Designing a minibinder against an archaeal 8-oxo-dGTP diphosphatase

A phenylalanine, the only aromatic residue in the binding site, sits beside a glycine on a strand of the target, an archaeal 8-oxo-dGTP diphosphatase. Nearby lie a short helical stretch and a strand flanked by two glutamates. The starting design was an 81-residue minibinder. All structures and effects on binding described here came from a prediction model, and none was measured at the bench.

Target sequence: MSHPISVVLAAIVQEGNLIIIKRREGSLAGFYGLPGGKIEHHEHLQEAIIREVKEETNIDAKFEELISVISEVVISGEERKHFLLHLCRLKPLTRSLGGEELASWVPLSDIGSLPIIPSDLRMITDIIQAKRRGYYDCVMRKNEEGVVLEKFLLVHPFNKA

Starting binder sequence: MKLEEVKKEVEEGLKKAIKNKSYSEALFALEEAYDLADSEEAKEYVIKEAKKYGKPHINPEGNLGIVVTPKGHKEFMKEAQ

Predicted structure:
């Protein structure tokens, strides 16, 4: 079993629209998800998410807040991968999309009509929209056809006075 | 909920999801109906309906999840046209 992988994910909302990416490759091709990626060796969290957003969407963005941490275990056959996801809120400084991925501004009201990776959908509905910030335990099981969310549990809420 | 109540809940939930063109709403309605079902017959009914939109999966806690796929999404959107 490998060590957990540190990942950043971006919540970028403007005028009720969220940036979301359609995956092109891998076992999750055709699914939608939040922009993000692995934290590189010499990066702090802010640097990583700003870089990933620029690379994937061409958006220049300002880091605002770390809004949740999700400990995600993904089970695929005999393989188990563990990701420590850092969900970050950013303010877009530009609006024109591009970059390496198929990025779109999607109205939050339309999110439910897309085939979103189930853990990402719960992050969007529970955390970004409903503001249930905190530490989460998450378990997903996937195969070549798709993915099922087995657990998405708020373990410790982040309270904001 | 008894079987006939579960059938009604599933029909109403799917009709609403279709009207809203919301795949996730359809899946949530099915998963909720399974949780409320009080017999194996009612649970099997929900599983049969879930197969139209994805692959039903019973997690270790005994709850229904439906494998989310682009193919299942396409099947749902055909009905929601």
């Amino acid at each position: 079993m490998s060590h957990p992988i540190s990942v950043v994910l971006a919540a970028i909302v403007q005028e009720g629209n969220l940036i979301i990416i359609k995956r092109r490759e891998g076992s999750l091709a055709g699914f939608y998800g939040l922009p993000g990626g692995k934290i590189e060796h010499h990066e702090h969290l802010q640097e990583a998410i700003i870089r990933e957003v620029k690379e994937e969407t061409n958006i220049d963005a300002k880091f605002e807040e770390l809004i949740s941490v999700i400990s995600e275990v993904v089970i695929s056959g005999e393989e188990r991968k563990h990701f420590l996801l850092h969900l970050c809120r950013l303010k877009p400084l530009t609006r024109s999309l591009g970059g390496e991925e198929l990025a779109s501004w999607v109205p939050l009201s339309d999110i439910g009509s897309l085939p979103i990776i189930p853990s990402d959908l719960r992050m969007i509905t529970d955390i970004i929209q409903a503001k249930r910030r905190g530490y989460y335990d998450c378990v997903m099981r996937k195969n070549e056809e798709g993915v099922v969310l087995e657990k998405f549990l708020l373990v410790h809420p982040f309270n904001k006075a | 909920m008894k079987l006939e109540e579960v059938k009604k809940e599933v029909e109403e939930g799917l009709k609403k999801a279709i009207k809203n063109k919301s795949y996730s709403e359809a899946l949530f309605a099915l998963e909720e109906a399974y949780d409320l079902a009080d017999s194996e017959e009612a649970k099997e009914y929900v599983i049969k309906e879930a197969k139209k939109y994805g692959k039903p999966h019973i997690n270790p806690e005994g709850n229904l999840g439906i494998v989310v796929t682009p193919k299942g999404h396409k099947e749902f959107m055909k009905e929601a046209q």

At the outset, the binder's second strand ran along the target's G146 to V148, with a backbone hydrogen bond from binder V68 to target V147. Its first strand faced the target's E145 and E150, and two of its helices covered the target's G30, F31 and the stretch from G112 to L121. Each trial applied swaps to the baseline, the best design up to that point.

Trial 1. Swapping H to F at position 57, T to S at position 69 and H to Y at position 73 made the binder far less likely to bind, by the model, which could not place it reliably. H57 had hydrogen-bonded to the target's E150, H73 to the backbone of its S113, and T69 had touched its E145. Phenylalanine cannot replace such a bond and tyrosine reaches farther than histidine, so either ring could have been responsible.

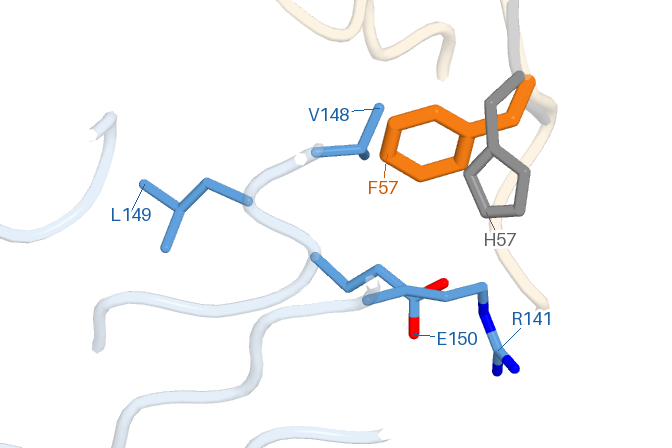
H to F at position 57, overlaid on the earlier design's pose near target R141, V148 and E150, with the old side chain gray, the new one orange and target residues blue. The close-ups each come from a single predicted structure, whose polar contacts are dashed; the text counts only contacts that most of the models share.

Trial 2. With K to R at position 55, P to H at position 60 and G to M at position 65, binding became much less likely in the model, and no dependable complex emerged. K55 had formed a salt bridge with the target's E145, while P60 and G65 had only grazed its E150 and V148. Arginine kept the charge, but all three swaps added bulk and may have crowded the strands.

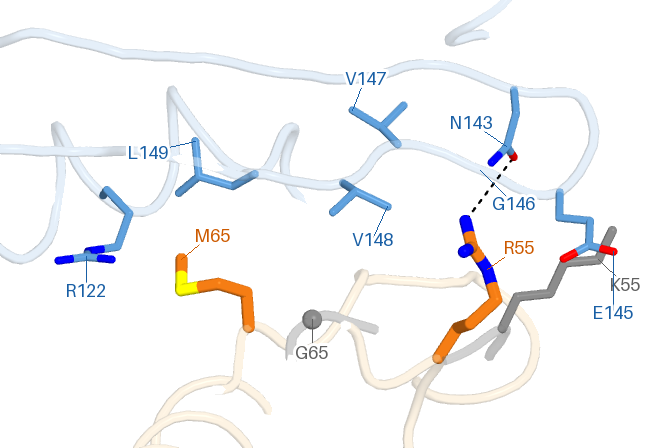
K to R at position 55 and G to M at position 65, with target residues including E145 and V148.

Trial 3. The single swap of F to M at position 28 left the modelled chance of binding about the same, and was not kept. In the second helix, F28 had rested against the target's L121. Methionine did not hold that contact, and binder P70 lost touch with the target's G30, suggesting that neither contact mattered much in this design.

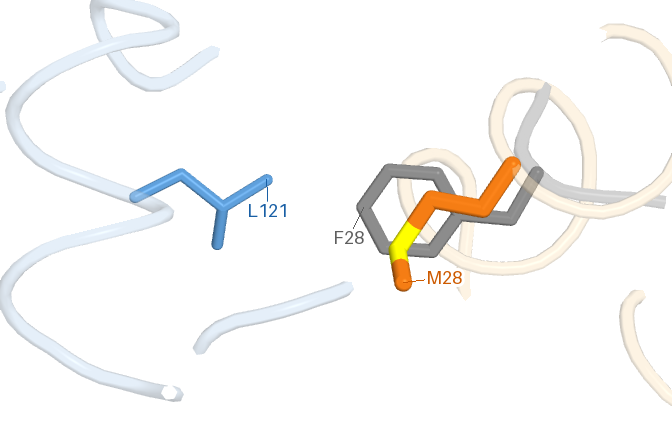
F to M at position 28, beside target L121.

Trial 4. Combining S to E at position 22, V to I at position 68 and G to E at position 72 left the design far less likely to bind, by the model, with its placement uncertain. V68 had nestled against the target's F31 and P118, S22 had skimmed its G112 and S113, and G72 had made no lasting contact. Isoleucine may have been too large, though the two new charges could also have hurt.

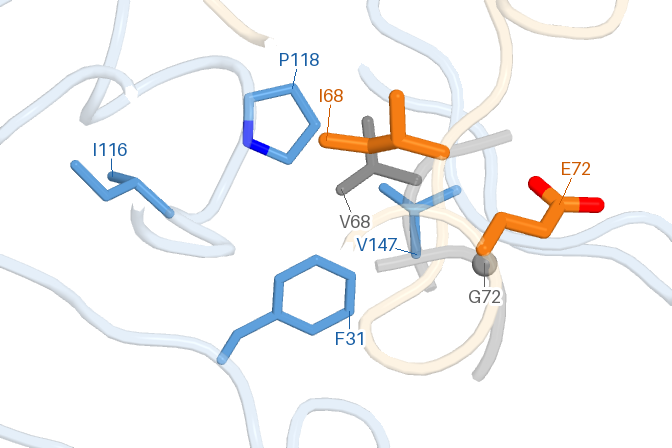
V to I at position 68 and G to E at position 72, with target F31, I116, P118 and V147.

Trial 5. Changing only V to F at position 68 made predicted binding far less likely, and the model found no convincing arrangement. Valine had fitted against the target's F31 and P118 while its backbone paired with target V147. A ring probably could not occupy that space without pushing the paired strands apart.

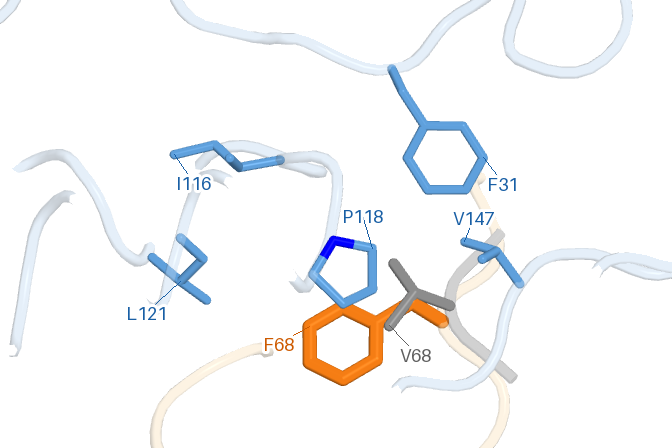
V to F at position 68, among target F31, I116, P118, L121 and V147.

Trial 6. Swaps of I to K at position 18, S to F at position 24 and P to L at position 70 made the design far more likely to bind, by the model, and all three entered the baseline. F24 kept serine's backbone hydrogen bond to the target's G112 and its contacts with G112 and L121, and also reached target P115 and I116. L70 added the target's P115 to proline's contacts with G30 and F31. Position 18 stayed clear of the target. Burying more nonpolar surface around P115 plausibly explained the gain, although no swap was tested alone.

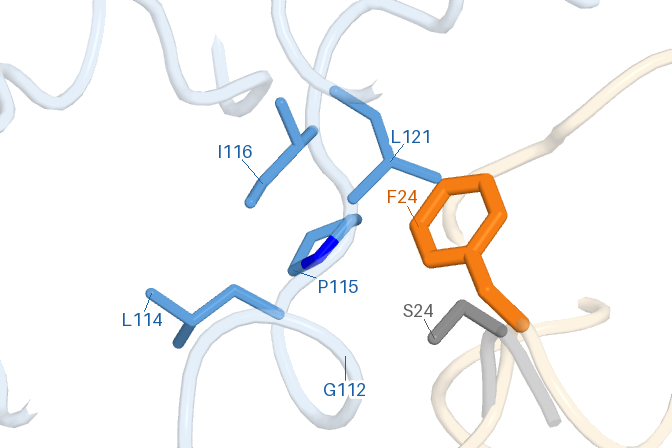
S to F at position 24, with target G112, L114, P115, I116 and L121.

Trial 7. After M to V at position 77, the model judged binding about as likely as before, so methionine stayed. M77, in the fourth helix, had only brushed the target's S113, and the shorter valine lost that touch at no evident cost.

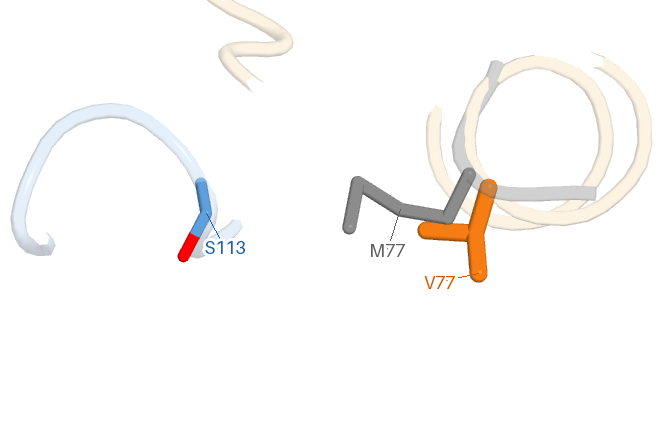
M to V at position 77, near target S113.

Trial 8. The model rated a design with H to Y at position 57, V to S at position 67 and L to Q at position 70 far less likely to bind. Hydrogen bonds had been gained: Y57 bonded to the target's R141 as well as E150, S67 to its N143, and Q70 to the backbone of its G30. Binder V68 also reached target P115. However, position 67 lost the target's V148, position 70 lost its F31 and P115, and the salt bridge from binder K55 broke. Polar groups must give up water to form such bonds, which apparently did not repay these losses.

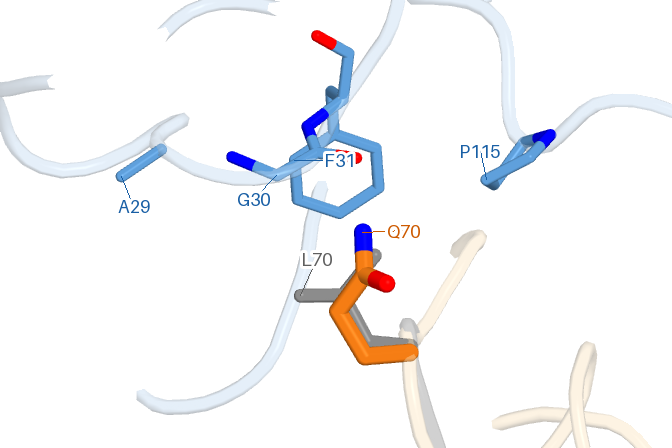
L to Q at position 70, with target A29, G30, F31 and P115.

Trial 9. Swapping F to P at position 24, H to Y at position 57 and V to T at position 68 made binding much less likely, by the model. P24 lost the target's P115 and I116, along with the backbone bond to its G112, and proline has no amide hydrogen to donate. T68 gained a bond to the backbone of target V147 but lost P118. Y57 kept histidine's contacts, so the other two swaps were the likelier causes.

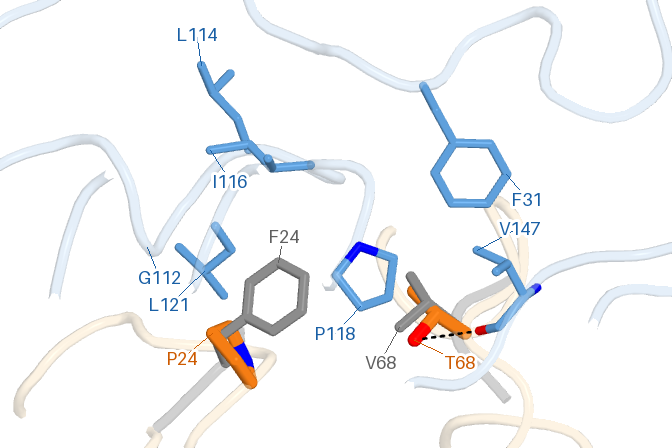
V to T at position 68 and F to P at position 24, with target residues including F31, G112, P118 and V147.

Trial 10. On its own, H to F at position 73 left the binder far less likely to bind in the model. Phenylalanine still lay against the target's L114 and P115 and touched S113, but could not make histidine's hydrogen bond to the S113 backbone. Binder F24 also lost its backbone bond to target G112, suggesting that histidine helped hold both helices in position.

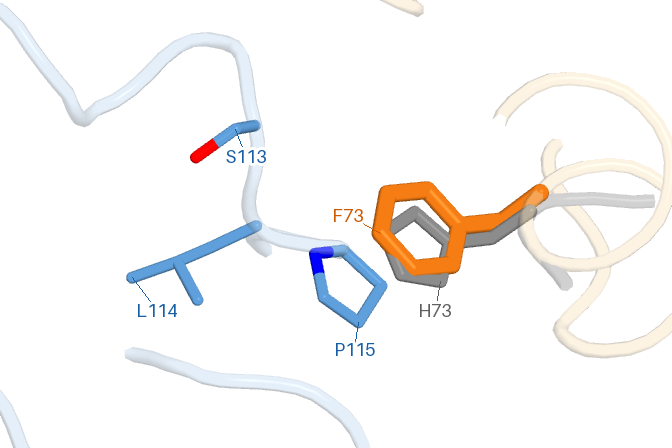
H to F at position 73, beside target S113, L114 and P115.

Trial 11. A design carrying H to K at position 57, P to R at position 60 and M to S at position 77 was less likely to bind, by the model. None of the new residues kept hold of the target, even though two were positive and its E150 was negative. Since P60 and M77 had made only faint contact, the probable cost was losing H57's bond to target E150 and its contact with V148.

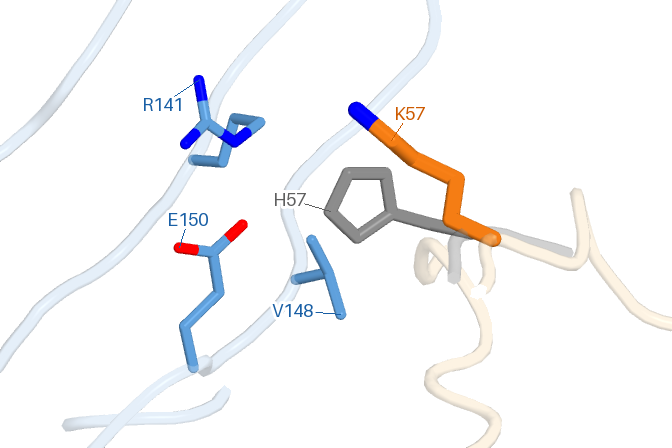
H to K at position 57, near target R141, V148 and E150.

Trial 12. Replacing I with Q at position 66 made modelled binding less likely. Both residues only grazed the target's V147 and V148, so the contacts did not explain the drop. Isoleucine favors strands and may have supported the binder's own fold.

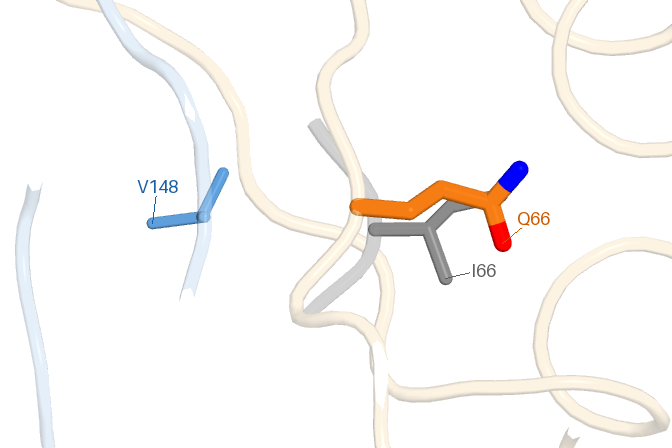
I to Q at position 66, near target V148.

Trial 13. With H to K at position 73, the design was far less likely to bind, and the model could not settle on a complex. Lysine can donate hydrogen bonds, but it is flexible and charged. Together with trial 10, this suggested that the surface at the target's S113 to P115 suited a compact ring that could also hydrogen-bond.

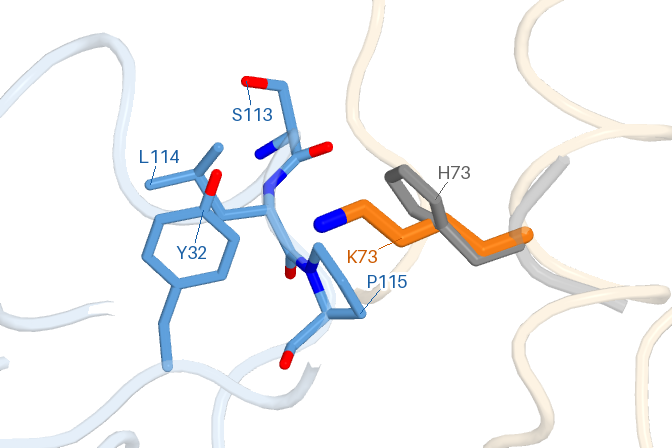
H to K at position 73, overlaid on the earlier design's pose near target Y32, S113, L114 and P115.

Trial 14. Swaps of F to L at position 24, H to L at position 57 and L to F at position 70 made binding far less likely, by the model, and gave no trustworthy placement. All three new residues were hydrophobic, but L24 offered less surface for the target's P115 and I116, L57 could not bond to its E150, and F70 brought more bulk toward its F31. Their effects could not be separated.

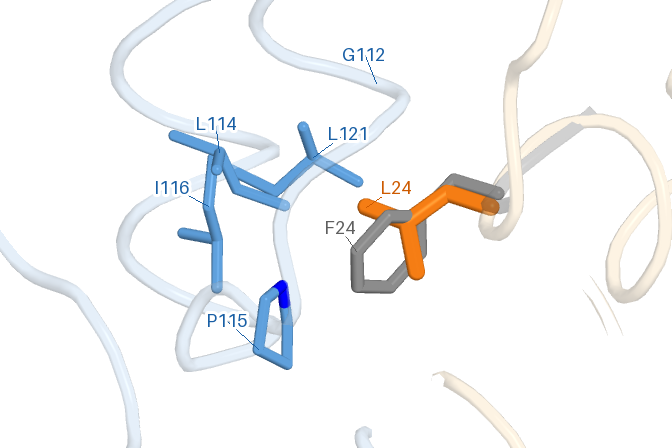
F to L at position 24, overlaid on the earlier design's pose near target G112, P115, I116 and L121.

Trial 15. The lone swap of L to D at position 70 was predicted to leave the design far less likely to bind, with no reliable docking. Leucine had covered the target's G30, F31 and P115. Aspartate probably put a charge against a nonpolar patch that had nothing to balance it.

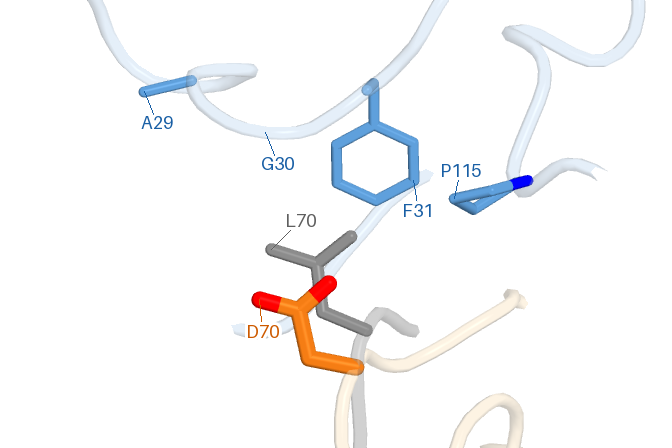
L to D at position 70, overlaid on the earlier design's pose near target A29, G30, F31 and P115.

Trial 16. Changing N to V at position 59, G to W at position 65 and V to L at position 68 made binding much less likely in the model, and the binder's position became unclear. N59 had touched the target's E150, and G65 had skimmed its V148. Tryptophan may have clashed there, while L68 fitted the pattern of trials 4 and 5, in which something larger than valine also faced the target's F31 and P118.

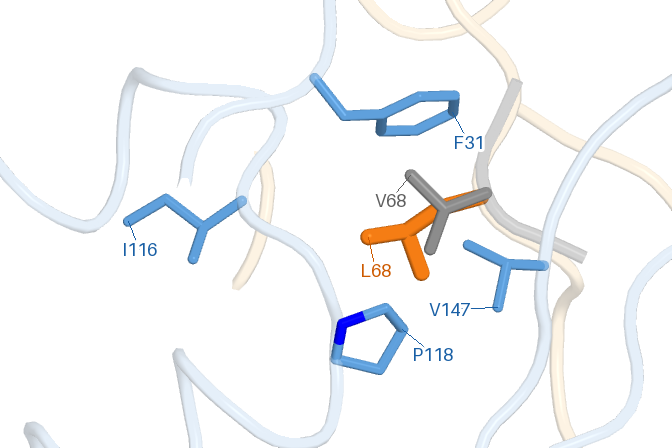
V to L at position 68, with target F31, I116, P118 and V147.

Trial 17. With S to T at position 22, V to A at position 67 and L to R at position 70, the binder was far less likely to bind, by the model, and lacked a credible pose. S22 had been marginal, but alanine trimmed the side chain lying along the target's G146 to V148. Arginine, like aspartate earlier, may have been a poor match for the target's F31 and P115.

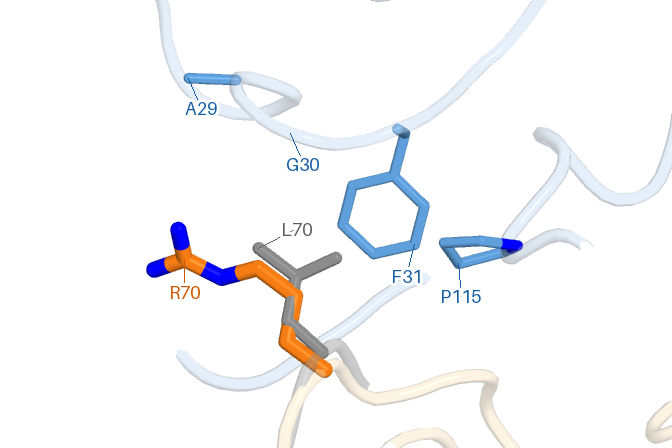
L to R at position 70, overlaid on the earlier design's pose near target A29, G30, F31 and P115.

Trial 18. Swapping E to D at position 61 made the design more likely to bind, by the model, and it became the baseline. Neither loop residue held a contact with the target, but the neighboring P60 now sat against the target's E150. The shorter side chain kept the charge and may have adjusted the turn between the binder's strands, so any benefit appeared indirect.

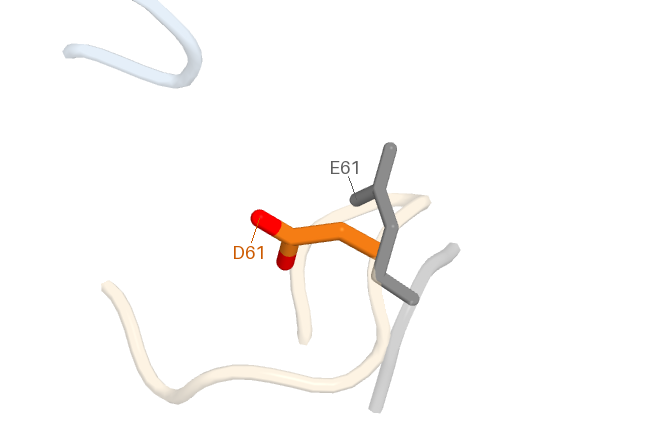
E to D at position 61, with no target residue close enough to be drawn.

The best design overall came from trial 18 and carried K18, F24, L70 and D61. The model placed it with confidence and rated it far more likely to bind than the starting design.

Final binder sequence: MKLEEVKKEVEEGLKKAKKNKSYFEALFALEEAYDLADSEEAKEYVIKEAKKYGKPHINPDGNLGIVVTLKGHKEFMKEAQ

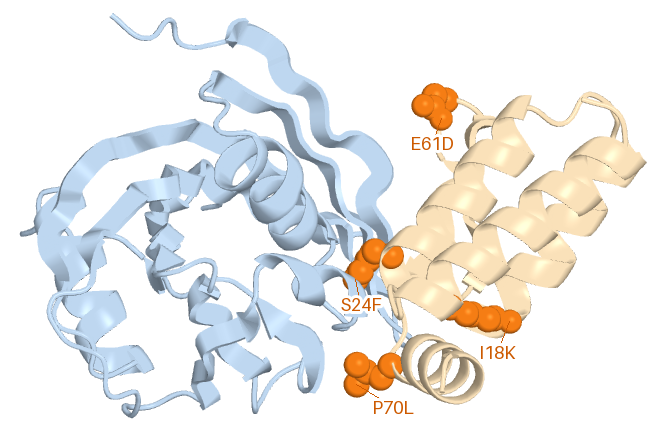
The whole final complex, with the target pale blue, the binder pale orange and side chains that differ from the start as orange spheres.

The predictions favored a binder that covered the target's nonpolar patch at F31, P115, I116 and L121, using phenylalanine at position 24 and leucine at position 70. Valine suited position 68, where the backbone paired with target V147, and every design with a larger residue there fared much worse. Histidine was favored at position 73 for its bond to the target's S113 backbone. Less directly, the results supported keeping V67 along the target's strand, H57 at its E150 and K55 at its E145. Isoleucine at position 66 and aspartate at position 61 were preferred despite little or no contact, while positions 28 and 77 each tolerated a smaller hydrophobic residue. The predictions argued against charge at positions 70 and 73, extra bulk at position 68, and giving up close nonpolar contact for additional hydrogen bonds.